Mutating a nanobody against HEAT repeat-containing protein 7B2

The target was HEAT repeat-containing protein 7B2 from Archelosauria, possibly a single domain of it. Its binding site was a largely helical surface where hydrophobic side chains lay among charged ones.

Target sequence: MDDDASVCAESHLDLTLKALQEFGAVMSKVKISGFISRLKDYQHGTRGKTRRTLMLTYSNVAVHAPKEQLLSRVEADITRNVIHHYRTSCQVLGITLTTKDMYLKLTLIQNVTEISCAILETTDSQEFEFSYKLELLGYMLDFIKQEPLDSLASPVRYKAILAIRHLR

The starting binder was a nanobody of 113 residues: DVQLQASGGGSVQAGGSLRLSCVASQNIDNFFSVGWYRQVPGSQRERVALIVISYTFYAGSVEGRFTISRDNAKNSIYLQMNNLKPEDSAVYYCRASGYEDYWGQGTQVTVSS

Modelled complex:
């Protein structure tokens, strides 16, 4: 009963974040800062799948942001929050990152890809020095290094390599 | 709320060495990354060295001469600077990147010809 109630509460929060993600794609073109403030309100109590949905909602803001708003917000409002939620998830799972949480790793990889692509699509991208470029690179390299050697078709290794291409 | 105290700067002749220290008020593992930056008056701060998890990154101008390291037991990060050049003269700042960015107060490094 307690597990069922907890699962239902987690599902409602996850559905709310997904709905916000859909509306955020439209609203972020107009009021990106207000939308990010609402995402910060939802970070309490997020776990597992719901926290991964929250992380992806942040990078979805980057994908849909107006060009003139993206570069001024991509570091503090989007990237820092994504990394924060990734590391918070790792702390809940233990002292160190585990290779067994493939979906959490894939979520961060998708965040890196979407944020990097959004920056590159901005006309000023070559003049923008993205402060978190090396941090994200370090995470992608760590994911590649930690993958089992006998997993030639690892989705984590493969997608992390592709994400690195966008960071350069 | 996070305090970073940088030290170890000073004057040295070209070819010399210095070791910078930065003590954090909390565990260094709490940050996304830690590193050293430097600034010459009239210029923007530039990244010198960065630690992310087990990976280190260096500016091309210092690679091979500088080594960044950390000691989690002392909540400290270090920058060993060898074969110093006059171009390395600057104020050096440690940085910890967490939920917010935190900077040390800086320590002056002066390298004379």
């Amino acid at each position: 009963m307690d597990d069922d109630a907890s699962v239902c509460a987690e599902s409602h929060l996850d559905l709310t974040l997904k709905a916000l993600q859909e509306f955020g794609a439209v609203m972020s073109k107009v009021k990106i800062s207000g939308f990010i403030s609402r995402l910060k309100d939802y970070q309490h109590g997020t776990r597992g799948k719901t926290r991964r949905t929250l992380m992806l909602t942040y990078s979805n803001v980057a994908v849909h942001a107006p060009k003139e708003q993206l570069l001024s917000r991509v570091e503090a409002d989007i990237t820092r929050n994504v990394i924060h939620h990734y590391r918070t998830s790792c702390q809940v799972l233990g002292i160190t990152l585990t290779t067994k949480d493939m979906y959490l790793k894939l979520t961060l990889i998708q965040n890196v890809t979407e944020i990097s692509c959004a920056i590159l699509e901005t006309t000023d991208s070559q003049e923008f020095e993205f402060s978190y470029k090396l941090e994200l690179l370090g995470y992608m390299l760590d994911f590649i290094k930690q993958e089992p050697l006998d997993s030639l078709a690892s989705p984590v290794r493969y997608k992390a390599i592709l994400a690195i291409r966008h960071l350069r | 709320d996070v305090q970073l105290q940088a030290s170890g700067g000073g004057s040295v002749q070209a070819g010399g060495s210095l070791r910078l220290s930065c003590v954090a008020s909390q565990n260094i593992d709490n940050f996304f990354s830690v590193g050293w930056y430097r600034q010459v008056p009239g210029s923007q701060r530039e990244r010198v060295a960065l630690i992310v998890i087990s990976y280190t990154f260096y500016a091309g101008s210092v690679e091979g001469r500088f080594t960044i390291s950390r000691d989690n037991a002392k909540n400290s990060i270090y920058l060993q600077m060898n074969n110093l050049k006059p171009e390395d003269s600057a104020v050096y700042y440690c940085r910890a990147s967490g939920y917010e960015d935190y900077w040390g107060q800086g320590t002056q490094v002066t390298v004379s010809s």

Residues are numbered sequentially along each chain, without an antibody numbering scheme. Nothing was measured at the bench, and every structure and change in binding described here was computed.

The starting binder used all three complementarity-determining regions (CDRs). In CDR1, Phe32 lay against the target helix carrying Arg80 and Arg87, and Ser33 hydrogen bonded to target Glu135. CDR2 covered the target helix running through Leu134 to Asp142, while CDR3 reached target Arg80, Asn81, His84 and Tyr132. Each mutant was made from the best design so far and compared with it.

The first mutant changed phenylalanine 32 to tyrosine in CDR1. As modelled, this was a loss for binding. The phenylalanine had rested against target Arg80, Ile83, His84, Arg87 and Tyr132. Tyrosine kept Ile83 and Arg87 but otherwise lay against Glu135 and Tyr139. Binder Glu100 gained a salt bridge to target Arg80, but the backbones of binder Asp29 and Phe31 lost their hydrogen bonds to target Arg87, and Ser33 lost its bond to target Glu135. Accommodating the hydroxyl probably disturbed the loop, and Phe32 was kept.

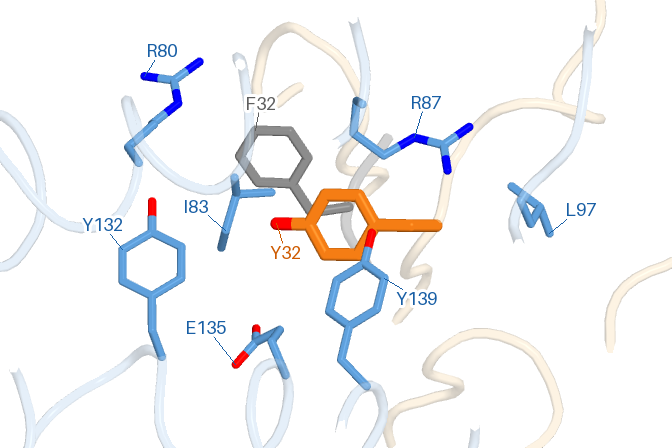
Phenylalanine 32 to tyrosine, with the old side chain in gray, the new one in orange, and target residues including Ile83, Arg87 and Glu135 in blue. These views use one predicted model apiece and draw its polar contacts as dashes; the discussion ignores those that don't recur across predictions.

The next mutant combined serine 33 to arginine in CDR1 with serine 54 to tyrosine in CDR2. It yielded a binder predicted to grip the target far less firmly. Ser33 had hydrogen bonded to target Glu135, whereas Ser54 only grazed target Asp142 and Lys145. Arginine can pair with glutamate, but it needs much more room than serine. No reliable complex emerged, so either enlargement could have been responsible, and both were dropped.

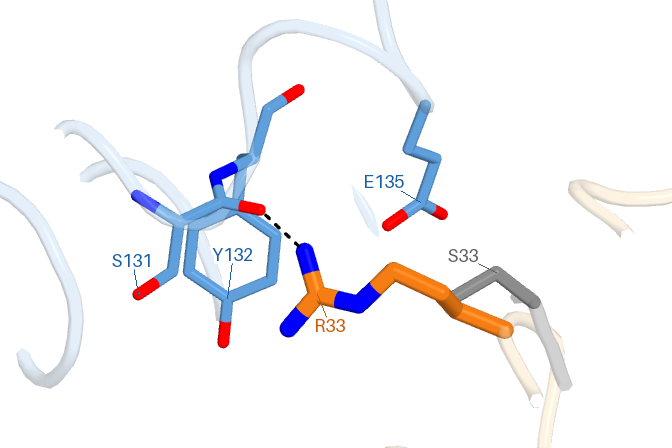
Serine 33 to arginine, with target Ser131, Tyr132 and Glu135.

With aspartate 101 changed to threonine in CDR3, the binder's hold was expected to loosen greatly. The aspartate had formed a salt bridge with target Arg80 and a hydrogen bond with target Tyr132. The mutant could not be placed with confidence, but neutral threonine was presumably a poor substitute for a carboxylate beside these partners. Asp101 stayed.

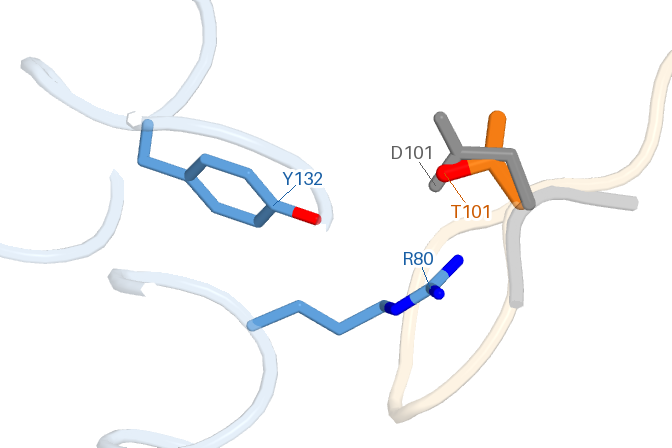
Aspartate 101 to threonine, with target Arg80 and Tyr132.

Phenylalanine 57 to isoleucine in CDR2, together with aspartate 101 to lysine, sharply weakened predicted affinity and left the binding arrangement uncertain. Phe57 had covered target Leu134, Leu137, Gly138 and Leu141. Isoleucine offered that patch less surface, while lysine would have brought a positive charge toward target Arg80. Both were plausible causes, and neither mutation was retained.

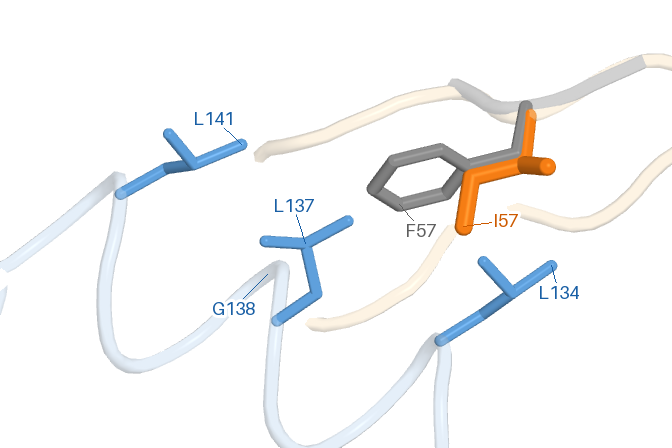
Phenylalanine 57 to isoleucine, laid onto the earlier design's pose beside target Leu134, Leu137 and Leu141.

With tyrosine 55 changed to arginine in CDR2, the binder ranked far below the best design so far in predicted binding. The tyrosine had lain against target Leu141 and Asp142 and hydrogen bonded to the Leu141 backbone. The mutant had no convincing placement, which suggested that a possible charge pair with Asp142 could not replace the ring and its hydroxyl. Tyr55 remained.

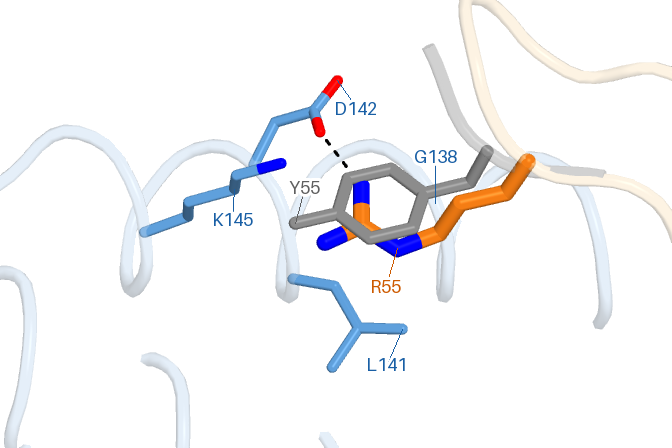
Tyrosine 55 to arginine, with target Leu141, Asp142 and Lys145.

Leucine 50 to glutamate, also in CDR2, rendered the modelled binder much less potent at binding the target. Leu50 had made a hydrophobic contact with target Leu134. The new contacts could not be established, but a carboxylate there would probably have lost water without gaining a compensating partner. The mutation was discarded.

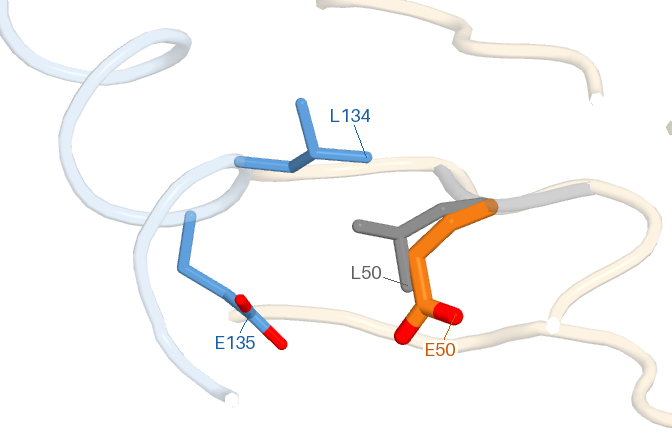
Leucine 50 to glutamate, overlaid on the earlier design's pose with target Leu134 and Glu135.

Isoleucine 53 to tryptophan in CDR2 was, by prediction, a large loss for binding. The isoleucine had fitted against target Tyr139 and Asp142. No dependable structure was obtained with tryptophan, whose broad, rigid rings may have been the wrong shape for this spot. The starting design remained the best design so far.

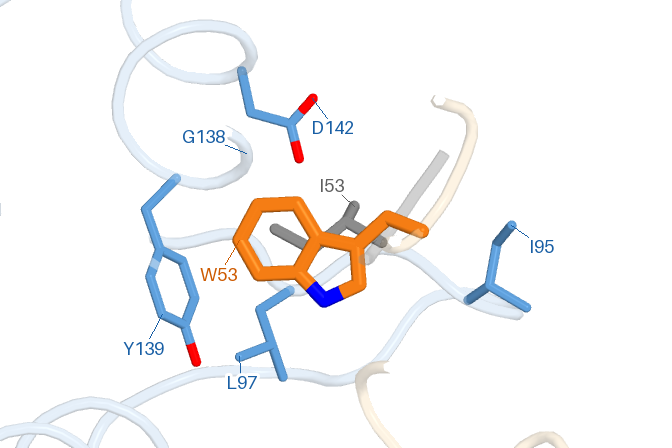
Isoleucine 53 to tryptophan, with target Ile95, Leu97, Tyr139 and Asp142.

Isoleucine 53 to leucine yielded a binder computed to grip the target more firmly. Leucine touched the same target residues, Tyr139 and Asp142, so the contacts alone did not explain the gain. The two side chains are isomers, and moving the branch one carbon farther from the backbone may have allowed a more comfortable fit. The Leu53 mutant became the best design so far.

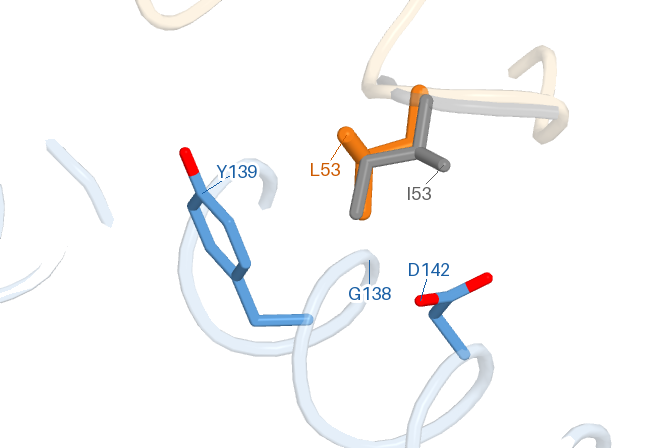
Isoleucine 53 to leucine, with target Gly138, Tyr139 and Asp142.

When leucine 53 to phenylalanine was paired with phenylalanine 57 to isoleucine, the predicted hold loosened greatly. Leu53 had met target Tyr139 and Asp142, and Phe57 had met target Leu134, Leu137 and Leu141. Both positions stayed hydrophobic, yet the binder could no longer be positioned reliably, suggesting that shape mattered too. The two effects could not be separated, and the pair was set aside.

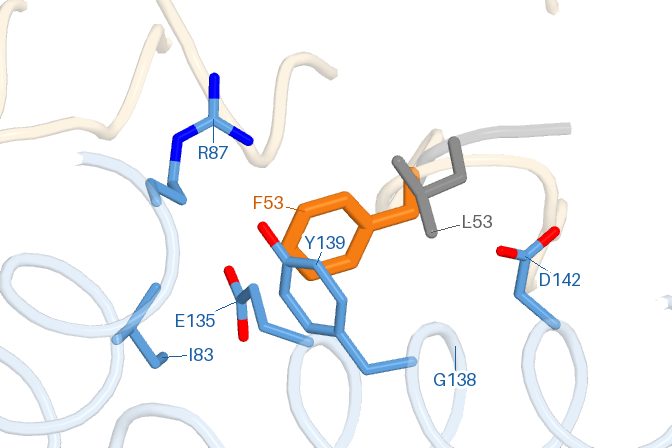
Leucine 53 to phenylalanine, laid onto the earlier design's pose near target Gly138, Tyr139 and Asp142.

Leucine 53 to asparagine, with glycine 98 to threonine in CDR3, greatly weakened computed affinity. Asn53 hydrogen bonded to target Asp142, as binder Ser54 now did, but the leucine's packing against target Tyr139 and Asp142 was gone. Thr98 merely brushed target Arg80, where glycine had made no persistent contact. Hydrogen bonds must compete with water and may not have repaid the lost packing, although the threonine could also have contributed. Neither mutation was kept.

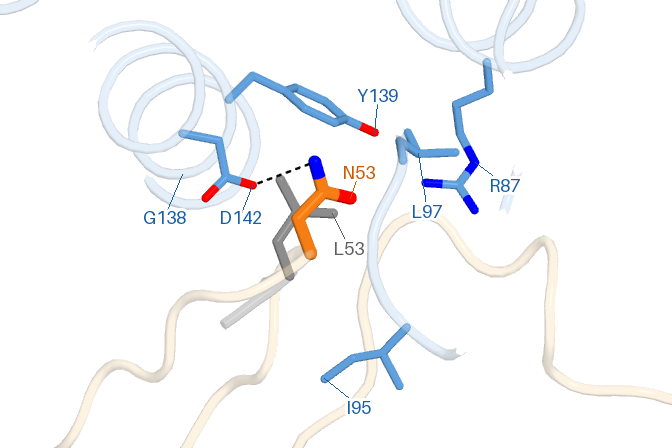
Leucine 53 to asparagine, with target residues including Tyr139 and Asp142.

With leucine 53 to histidine alone, the binder was predicted to rank far below the best design so far. Histidine still lay against target Asp142 but lost Tyr139. Together with the earlier mutants, this suggested that position 53 suited a medium-sized aliphatic side chain able to lie against the target tyrosine. Leu53 was retained.

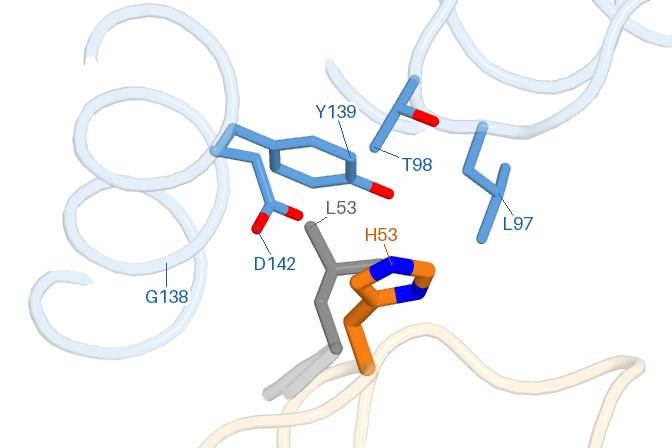
Leucine 53 to histidine, with target Leu97, Tyr139 and Asp142.

Phenylalanine 57 to leucine rendered the binder far less potent in predicted binding. The ring had spanned target Leu134, Leu137 and Leu141, and without it no trustworthy complex was found. A smaller, branched side chain probably could not reproduce that flat hydrophobic surface, a reading consistent with both double mutants containing Ile57. Phe57 stayed.

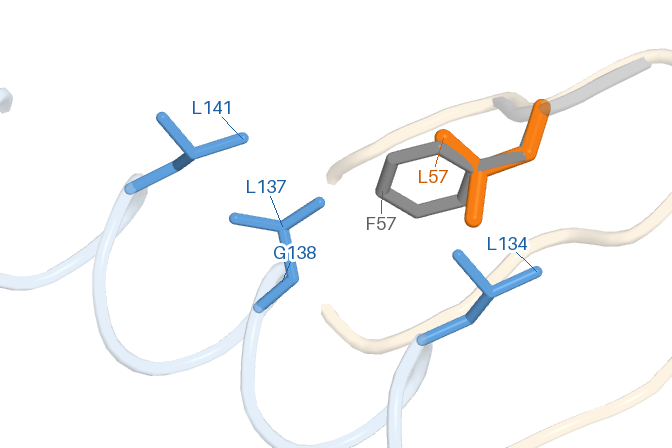
Phenylalanine 57 to leucine, superimposed on the earlier design's pose with target Leu134, Leu137 and Leu141.

Valine 52 to phenylalanine in CDR2 was modelled as a severe loss for binding. Valine had sat against target Glu135 and Gly138, where the absence of a glycine side chain allowed a close approach to the helix. The mutant's position was unresolved, but a bulky ring could well have held the surfaces apart. Val52 was kept.

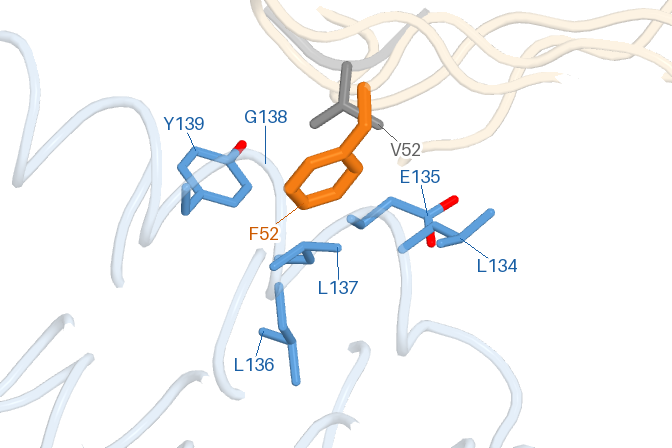
Valine 52 to phenylalanine, laid onto the earlier design's pose beside target Leu134 through Tyr139.

Threonine 56 to alanine in CDR2, combined with tyrosine 99 to proline in CDR3, yielded a binder expected to grip more firmly. Neither residue at position 56 made lasting contact with the target. In the best design so far, Tyr99 had hydrogen bonded to target Lys40, rested against Lys40 and His84, and bonded through its backbone to target Arg80. Proline gave up Lys40 but preserved the His84 contact and the backbone bond. The contacts therefore did not explain the gain. Proline may have stiffened the loop in a useful shape, but neither mutation was tested alone. Both were carried forward.

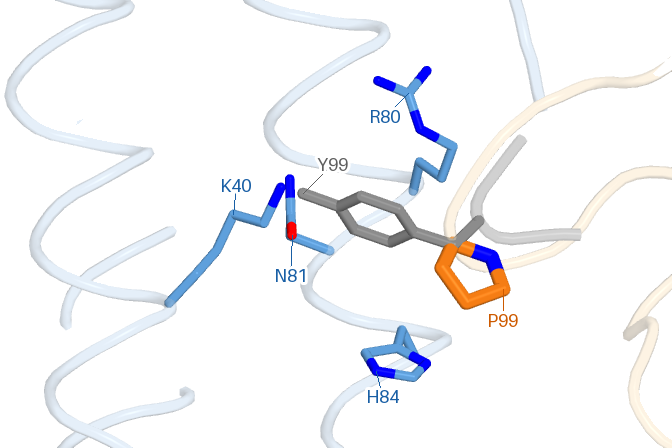
Tyrosine 99 to proline, with target Lys40, Arg80, Asn81 and His84.

With valine 34 to methionine in CDR1 and glycine 98 to leucine in CDR3, the predicted hold stayed about the same. Position 34 had no regular target contact before or after. Gly98 had only skimmed target Arg80, whereas Leu98 lay against target Arg87 and made a backbone hydrogen bond to it. Binder Asp29 lost its backbone bond to Arg87 and touched target Leu97, while binder Asn30 gained such a bond. Binder Phe32 exchanged target Arg80 for Leu136, and Pro99 lost its backbone bond to Arg80. Gains and losses apparently balanced, and the mutations were not adopted.

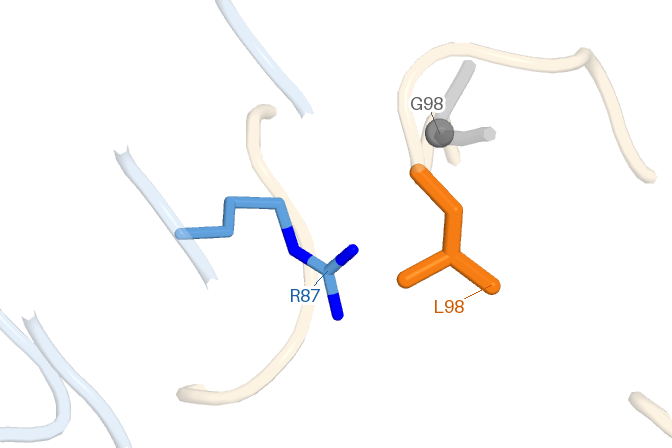
Glycine 98 to leucine, with target Arg87.

Phenylalanine 57 to tyrosine strongly weakened predicted affinity. Both rings contacted target Leu134 and Leu137, but in the mutant, binder Val52 lost its contact with target Gly138 and Pro99 lost its backbone bond to target Arg80. Accommodating a hydroxyl near this hydrophobic patch may have shifted the binder. Phenylalanine was kept.

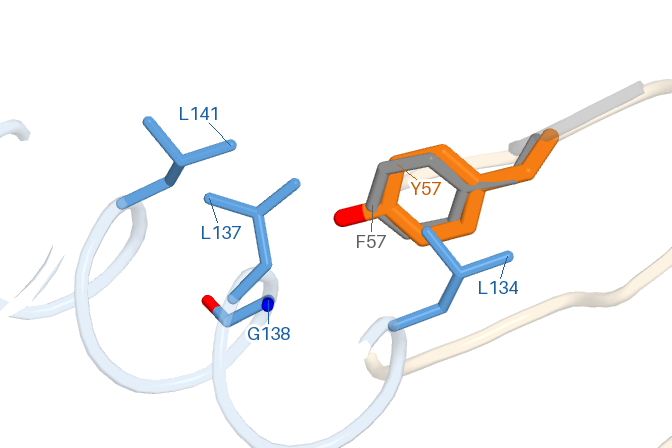
Phenylalanine 57 to tyrosine, with target Leu134, Leu137, Gly138 and Leu141.

The best design overall carried isoleucine 53 to leucine, threonine 56 to alanine and tyrosine 99 to proline. It ranked far above the starting design in predicted binding, and its interface was modelled with moderate confidence.

Final sequence: DVQLQASGGGSVQAGGSLRLSCVASQNIDNFFSVGWYRQVPGSQRERVALIVLSYAFYAGSVEGRFTISRDNAKNSIYLQMNNLKPEDSAVYYCRASGPEDYWGQGTQVTVSS

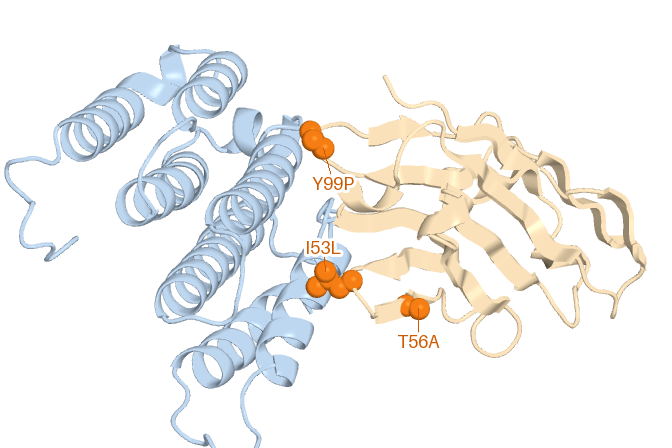
The final complex, with the target in pale blue, the binder in pale orange, and side chains that differ from the start as orange spheres.

The predictions favored a closely fitted, largely hydrophobic CDR2 along the target helix from Leu134 to Asp142. That meant leucine at binder position 50 against target Leu134, a small valine at 52 over Gly138, leucine at 53 against Tyr139, tyrosine at 55 bonded to the Leu141 backbone, and phenylalanine at 57 across Leu134 and Leu137. Elsewhere they favored binder Phe32 against target Ile83 and Arg87, Ser33 beside target Glu135, and Asp101, which kept its hydrogen bond to target Tyr132 in the final design though not its salt bridge to Arg80. Binder Ala56 and Pro99 were favored as a pair.

The predictions argued against new charges at binder positions 50 and 55, a bulky ring at 52, aromatic or polar residues at 53, a smaller side chain at 57, a hydroxyl on Phe32 or Phe57, and removal of the carboxylate at 101. On this surface, they appeared to reward the fit of existing contacts more than the addition of new ones.